The binder covered a surface of the 4Fe-4S ferredoxin-type domain-containing protein from Eubacteriales where loops bearing proline, methionine and isoleucine lay beside a helix rich in arginine and lysine. The binder itself was a 64-residue minibinder that met this surface with two helices.

Target sequence: MKELFYPDKEKCIRCRWCAEICPMGVIDLTKDGYPTPVEEAFNLCINCGYCVDVCESAAFYHAVRKRNTTSKAAKKRLQRKREVNKLLGKPYKRL

Starting binder: PSEEEKQKIPDILKFIFSFIVREIVKEVKKDPSLSEKEKKIIIRILKNIFIKFRNDVKRILAQQ

A model of the two together, with the target as the first chain:
């Protein structure tokens, strides 16, 4: 059985950007700050690859997608997510 | 406009629509009148609608 996604814990810097950027909210964080799928992740994931693209340390493995953009484009996408969160009155929750 | 600027609108629309879908999923999960099978069917339908929306936005913007 393949996981939908998992981190390389040696490379992951626990920045939380993958969880923050996910449009469908299927990436939760372990108590140690690593990405883990929510229960519904297989049903809700749209395989967009935003999580893989935003991971600058190349620590994020997704079963369907590989990194397919530049770090600059991925960072701008993250800023767009933050703008939408402000517009909707739903700031990203931090631990 | 740059390629980054052309991607701004699809990204923003995806994030807004996904927020709506997520709120619907939360309400579906809380509904005690729905069986677990019914909840899974409804969530799958919502995902398919979102995927259709995303694809339609891409198609419309590509025609410009």
């Amino acid at each position: 059985m393949k996981e939908l996604f998992y981190p390389d814990k040696e490379k992951c810097i626990r920045c939380r950007w993958c969880a923050e950027i996910c449009p469908m909210g299927v990436i939760d964080l372990t108590k140690d700050g690593y990405p883990t799928p929510v229960e519904e992740a297989f049903n809700l994931c749209i395989n967009c690859g935003y999580c893989v693209d935003v991971c600058e340390s190349a620590a994020f493995y997704h079963a369907v997608r590989k990194r397919n953009t530049t770090s600059k484009a991925a960072k701008k996408r993250l800023q767009r997510k933050r703008e939408v969160n402000k517009l909707l009155g739903k700031p990203y929750k931090r631990l | 406009p740059s390629e980054e600027e052309k991607q701004k609108i699809p990204d923003i629309l995806k994030f807004i629509f996904s927020f709506i879908v997520r709120e619907i999923v939360k309400e579906v999960k809380k509904d005690p009148s729905l069986s677990e099978k019914e909840k899974k069917i409804i969530i799958r339908i919502l995902k398919n609608i979102f995927i259709k929306f995303r694809n339609d936005v891409k198609r419309i913007l590509a025609q410009q």

Every structure and binding outcome described here was predicted by computation, and none was measured.

At the start, the binder's first helix ran along the target's K76, R77, R80, K81, V84 and L88, and also reached its Y50, P23 and M24. The second helix rested on the target's M24 and the stretch from N43 to I46. Each design was made from the best binder so far, called the parent, and compared with it. All replacements were in the binder.

## Design 1: Q7D, D11W and I12M

When it came to Q7D, D11W and I12M together, predicted binding got far worse. In the parent, D11 formed salt bridges with the target's R77 and R80 and a hydrogen bond with its Y50. Binder I12 lay against target V84, while Q7 only grazed target R80. The variant could not be placed reliably. Losing the aspartate's charge was a plausible cause, though this design could not separate the three replacements.

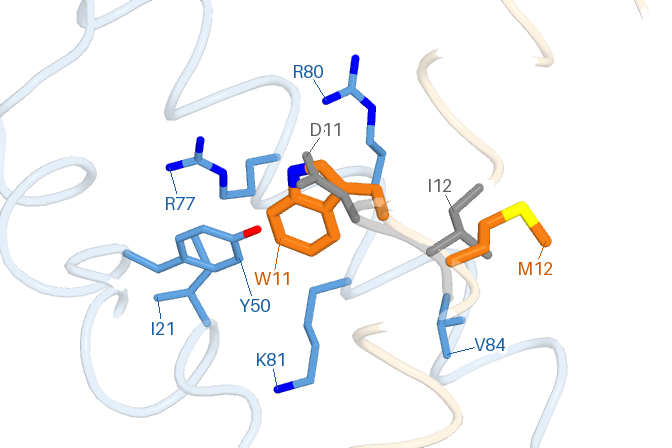
D11W and I12M, laid onto the parent's pose, with old side chains in gray, new ones in orange and target residues, including Y50, R77, R80 and V84, in blue. In every panel, a dashed line is a polar contact in that particular model; a bond that most other predictions lack is treated as absent in the text.

## Design 2: E4Q

Introducing E4Q left predicted affinity about unchanged, and the parent was kept. Early in the first helix, E4 had leaned on target K76 and made a backbone hydrogen bond to target R80. Glutamine, similar in size but neutral, gave up the K76 contact and kept the bond. The charge here apparently contributed little in this parent.

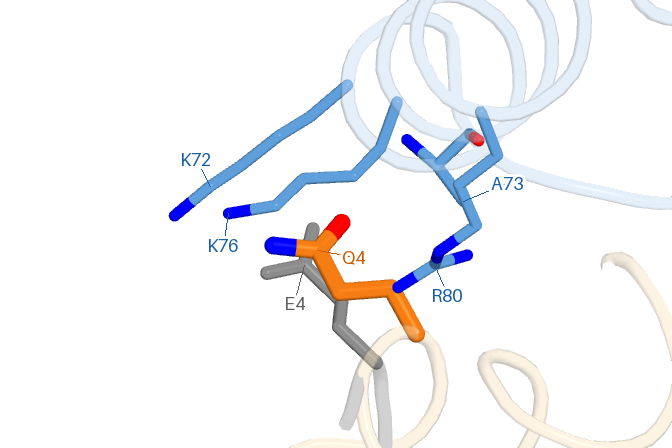
E4Q beside the target's K72, A73, K76 and R80.

## Design 3: E4Q, I16Q and R22V

Introduced together, E4Q, I16Q and R22V were a setback for predicted binding. Binder I16 had touched target V84, and R22 had lain along target M24, close to the like charge of target K81. No dependable arrangement emerged for the variant. Since E4Q alone was neutral, suspicion fell on the polar glutamine at 16, the short valine at 22, or both.

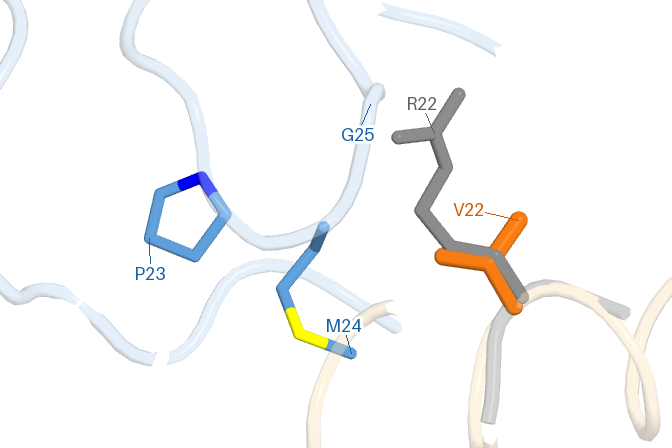
R22V beside the target's P23, M24 and G25.

## Design 4: D11W

The predicted effect of D11W alone was strongly unfavorable. Tryptophan put a large, neutral ring where a small carboxylate had paired with the target's R77 and R80. Its own contacts remained uncertain, but lost charge pairing and crowding were both reasonable explanations. This replacement was enough by itself to produce a large drop like that of design 1.

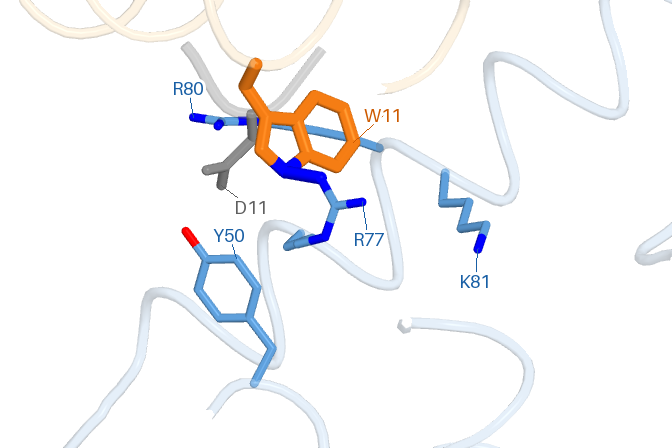
D11W with the target's Y50, R77, R80 and K81.

## Design 5: R22P

The binder was modified through R22P, and its predicted affinity fell sharply. The arginine had rested on target M24, and the variant gave no trustworthy complex for comparison. Proline lacks the backbone amide hydrogen that a helix uses for hydrogen bonding, so it may have distorted the first helix as well as removing a contact.

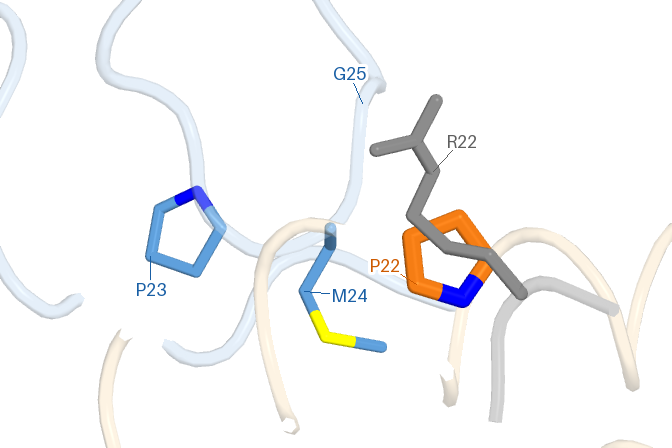
R22P, laid onto the parent's pose, near the target's P23, M24 and G25.

## Design 6: S18G

With S18G, predicted binding got better, and this design became the parent. Serine had pressed against target P23 and hydrogen-bonded to its backbone, whereas glycine only brushed the target's P23 and M24. Elsewhere, binder F15 gained contact with target I21 and binder V25 with target L95, while I16 eased away from target V84.

Glycine usually costs a helix some stability, and here it cost a hydrogen bond too. Removing the side chain may have repaid both by letting the helix settle more comfortably over the target's loop.

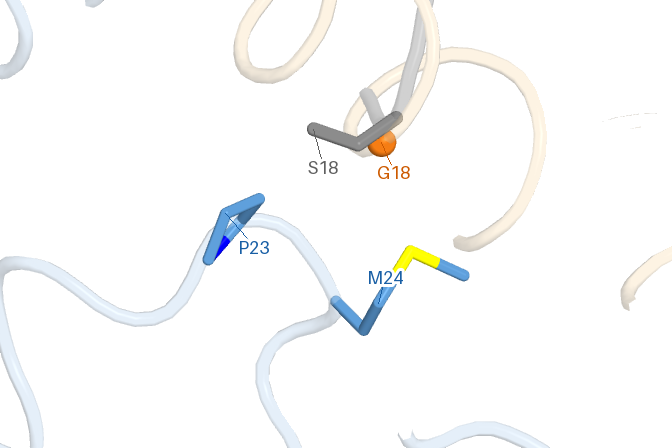
S18G opposite the target's P23 and M24.

## Design 7: D11Y

Introducing D11Y greatly decreased predicted affinity. In the new parent, D11 still held its salt bridges to the target's R77 and R80 and its hydrogen bond to target Y50. The variant's position on the target was unresolved. Tyrosine can form hydrogen bonds, but its neutral hydroxyl on a bulky ring was presumably a poor substitute for a carboxylate.

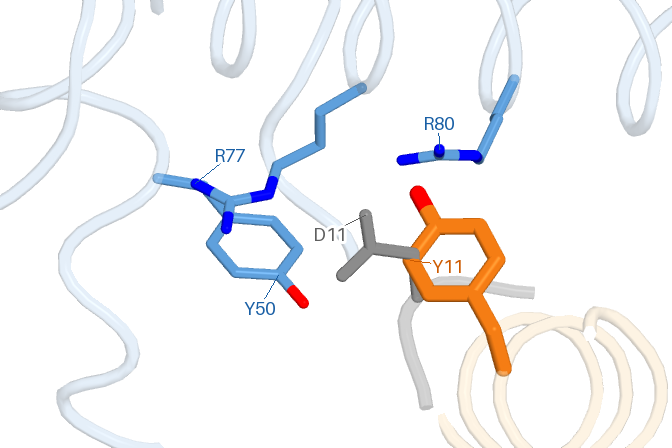
D11Y, laid onto the parent's pose, with the target's Y50, R77 and R80.

## Design 8: K8T, I16Q and I51Y

In combination, K8T, I16Q and I51Y set predicted binding back. Threonine kept the lysine's contact with target R80 and added a hydrogen bond. Position 16 traded a faint touch on target V84 for one on L88, and tyrosine at 51 sat on target I46 as isoleucine had.

The losses lay elsewhere: binder F15 left target I21, binder F50 left target M24, and binder R54 lost its hydrogen bond to the backbone of target I46. The overall fit may have shifted, but no single replacement could be blamed.

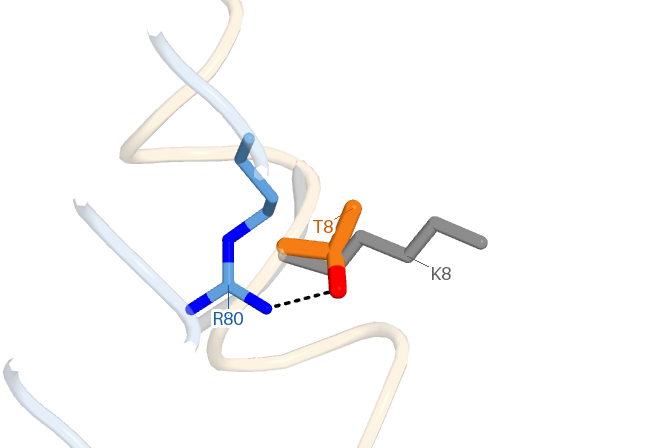
K8T next to the target's R80.

## Design 9: D11L

The computed effect of D11L on binding was very unfavorable. Leucine branches like aspartate and is much closer to it in size than the aromatic residues are, but it cannot pair with the target's R77 and R80. Although the variant yielded no reliable contacts, the result suggested that ring bulk alone did not explain the earlier losses here.

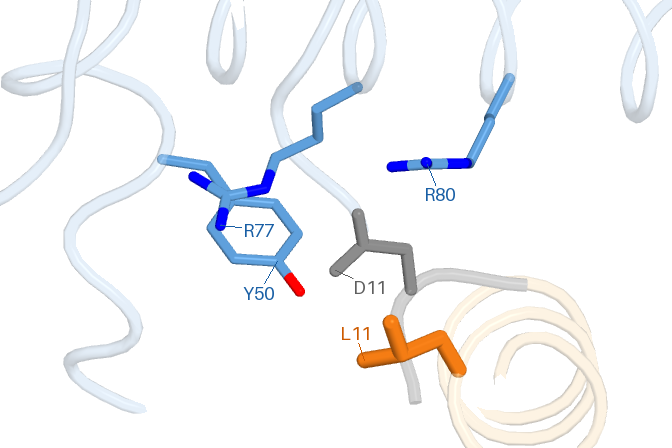
D11L, laid onto the parent's pose, near the target's Y50, R77 and R80.

## Design 10: K14V

Through K14V, the binder's predicted affinity rose substantially, and the replacement joined S18G in the parent. Lysine had lain against the target's P23 and Y50 and hydrogen-bonded to the tyrosine. Valine touched both rings without that bond. A compact nonpolar group probably suited them better than a flexible, charged chain that is costly to shield from water.

Binder I16 regained target V84, binder F50 reached target P23, and binder R54 reached target C48. In exchange, binder V25 left target L95, and hydrogen bonds disappeared from D11 to target Y50 and from R54 to the backbone of target I46.

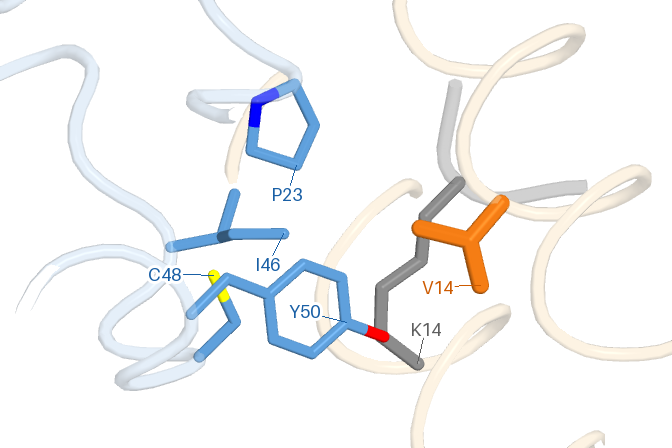
K14V among the target's P23, I46, C48 and Y50.

## Design 11: K8W

When it came to K8W, modelled binding got worse. Tryptophan lay against target R80, as lysine had. Binder D11 recovered its hydrogen bond to target Y50 and binder I12 met target R80, but E4 lost its backbone bond to that arginine and F50 lost target P23. These mixed changes did not clearly explain the decline.

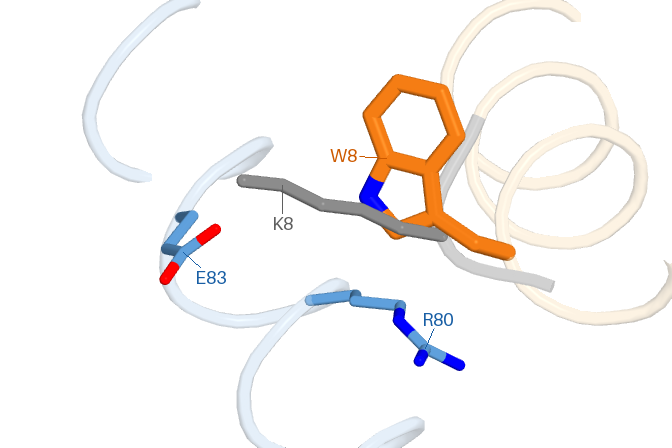
K8W with the target's R80 and E83.

## Design 12: F17M

Introducing F17M left expected affinity essentially unchanged, so the parent stayed. Neither phenylalanine nor methionine made steady contact with the target from this first-helix position, which probably explained the tolerance. Binder I16 slipped off target V84 at no evident cost.

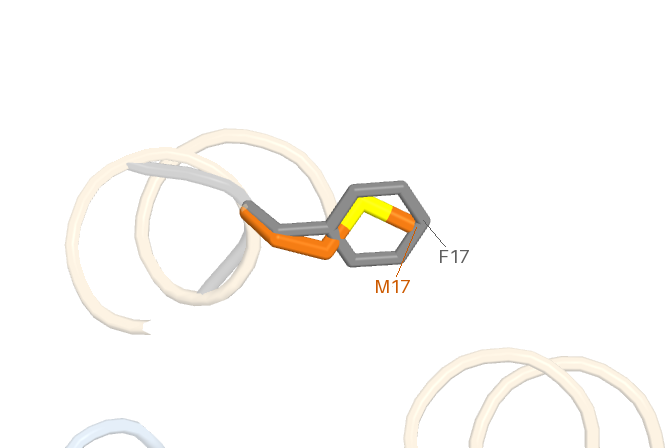
F17M, with no target residue close enough to be drawn.

## Design 13: F50A

Placed in the second helix, F50A was a setback for predicted binding. The phenylalanine ring had spanned the target's P23, M24 and I46, whereas alanine scarcely reached the latter two. Binder K47 also lost its hydrogen bond to the backbone of target C45, although R22 gained contact with target G25. A methyl group was probably too small to cover this nonpolar patch.

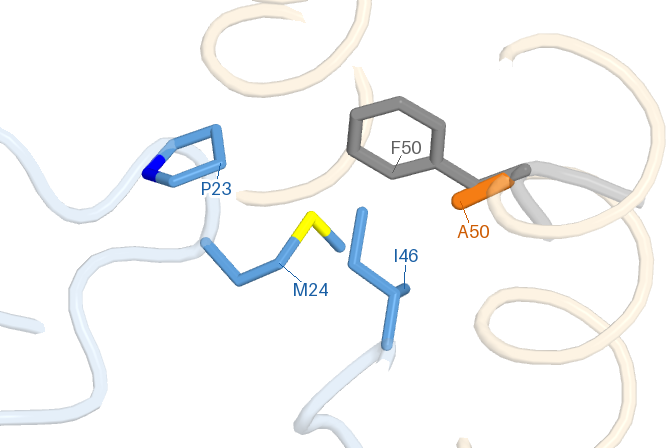
F50A facing the target's P23, M24 and I46.

## Design 14: P10L, I16L and F17M

The joint effect of P10L, I16L and F17M on predicted binding was favorable, and all three were carried forward. Leucine at 10 lightly touched target Y50, where proline had made no steady contact. Leucine at 16 kept target V84 and extended to L88, while M17 remained off the interface. Binder E4 exchanged its backbone bond to target R80 for a salt bridge with K76, and binder F19 and F50 lost the target's K90 and P23, respectively.

Removing proline may have steadied the helix, and L16 may have fitted better. F17M had been neutral alone, but neither of the other replacements was isolated.

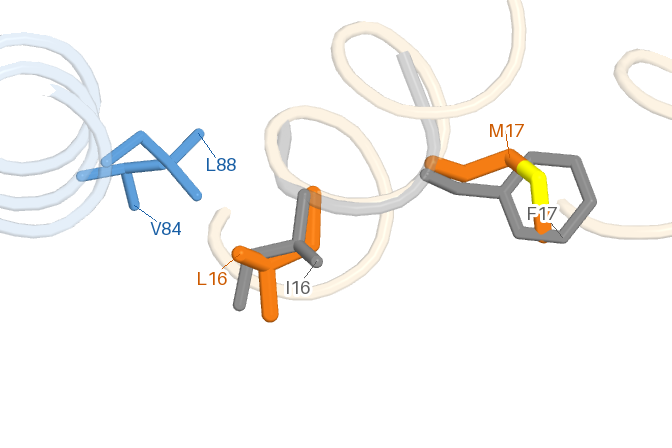
I16L and F17M, with the target's V84 and L88.

## Design 15: L10F, F15Y and I43M

The binder was altered through L10F, F15Y and I43M, and its predicted affinity fell steeply. Position 10 still only skimmed target Y50. Methionine at 43 kept target L44 and added E40, while neighboring binder R44 gained a hydrogen bond to target N43.

Binder F15 had nestled among the target's I21, P23, Y50, R77, R80, K81 and V84. Tyrosine kept most of this setting but replaced the packing against I21 with a hydrogen bond to its backbone. Burying a hydroxyl there may have been costly, though neither the contacts nor this combined design established the cause.

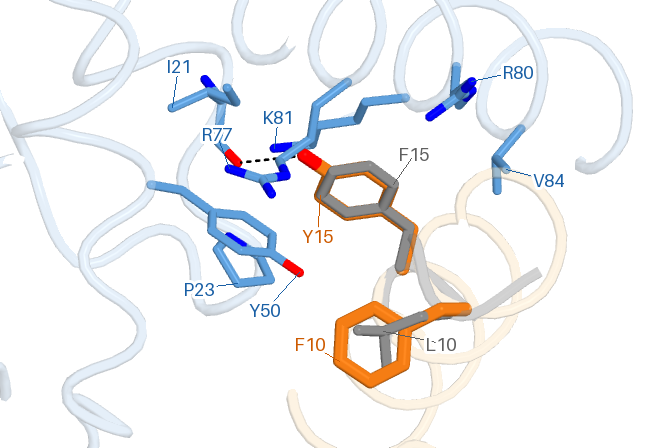
F15Y and L10F, with target residues including I21, P23, Y50, R77 and V84.

## Design 16: D11E

With D11E, predicted binding got worse. Glutamate preserved the salt bridges to the target's R77 and R80 but no longer lay snugly against R77. Binder V14 lost target P23 and binder I43 lost target L44, despite gains that included a salt bridge from K8 to target E83. Because the charge was unchanged, the extra methylene probably nudged the binder out of its preferred position.

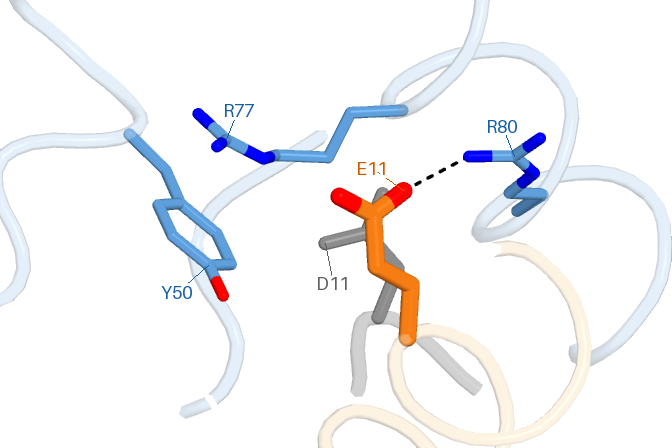
D11E beside the target's Y50, R77 and R80.

## Design 17: D11Q, R22L and V25L

Introducing D11Q, R22L and V25L greatly decreased computed affinity. Glutamine hydrogen-bonded to target R80, but the aspartate's salt bridges were gone. Leucine at 22 kept target M24 and added L95, and leucine at 25 stayed on target L44. Binder E4 lost its salt bridge to target K76, V14 left target Y50, and binder K47 lost a hydrogen bond to the backbone of target F42. The missing charge was a likely contributor, but its share could not be read from this design.

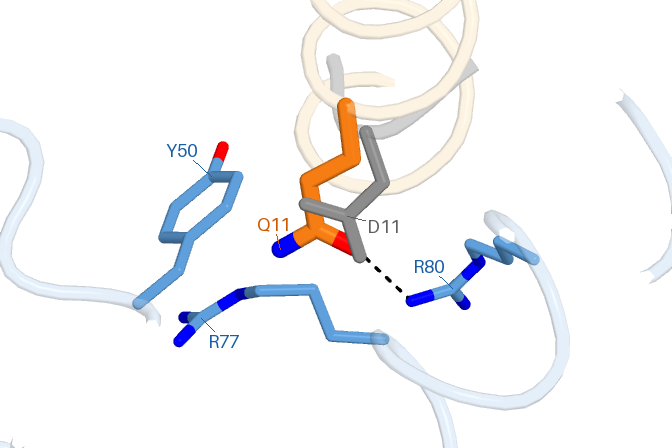
D11Q in the combined variant, with the target's Y50, R77 and R80.

## Design 18: D11Q

On its own, D11Q was a setback for predicted binding. Glutamine stayed against the target's R77 and R80, with a hydrogen bond to R80 in place of the salt bridges, and binder F19 regained target K90. A neutral amide seemed only a partial substitute for aspartate. The drop was smaller than in design 17, suggesting that R22L, V25L or both had added harm there.

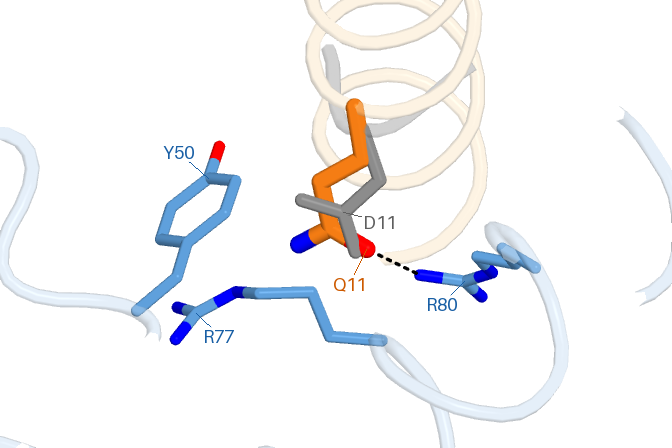
D11Q alone, with the target's Y50, R77 and R80.

## The best design and what the target favors

Design 14 was the best overall, carrying P10L, K14V, I16L, F17M and S18G. Its predicted binding was far better than that of the start, and its interface was modelled with confidence.

Final binder: PSEEEKQKILDILVFLMGFIVREIVKEVKKDPSLSEKEKKIIIRILKNIFIKFRNDVKRILAQQ

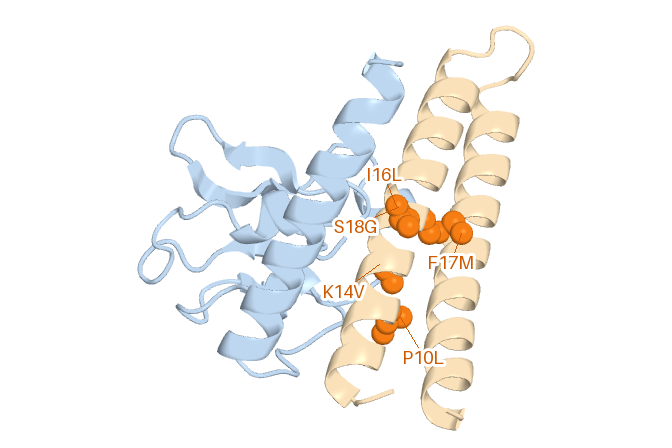
The whole final complex, with the target in pale blue, the binder in pale orange and side chains that differ from the start as orange spheres.

Most consistently, the predictions favored aspartate at binder position 11, facing the target's R77 and R80. Both charge and length seemed to matter: glutamate and glutamine were worse, and leucine, tyrosine and tryptophan far worse.

Around that anchor, they favored nonpolar side chains sized to the surface: a compact valine at 14 against the target's P23 and Y50, glycine at 18 over its loop, and a large ring at 50 across its M24 and I46. The best design also placed F15 between the target's loop and basic helix, L16 on the target's V84 and L88, and leucine instead of proline at 10, although these positions were varied only in combinations.

Glutamine at binder position 4 and methionine at 17 were tolerated. The predictions argued against proline at 22, tryptophan at 8, alanine at 50 and, above all, giving up the short acidic side chain at 11.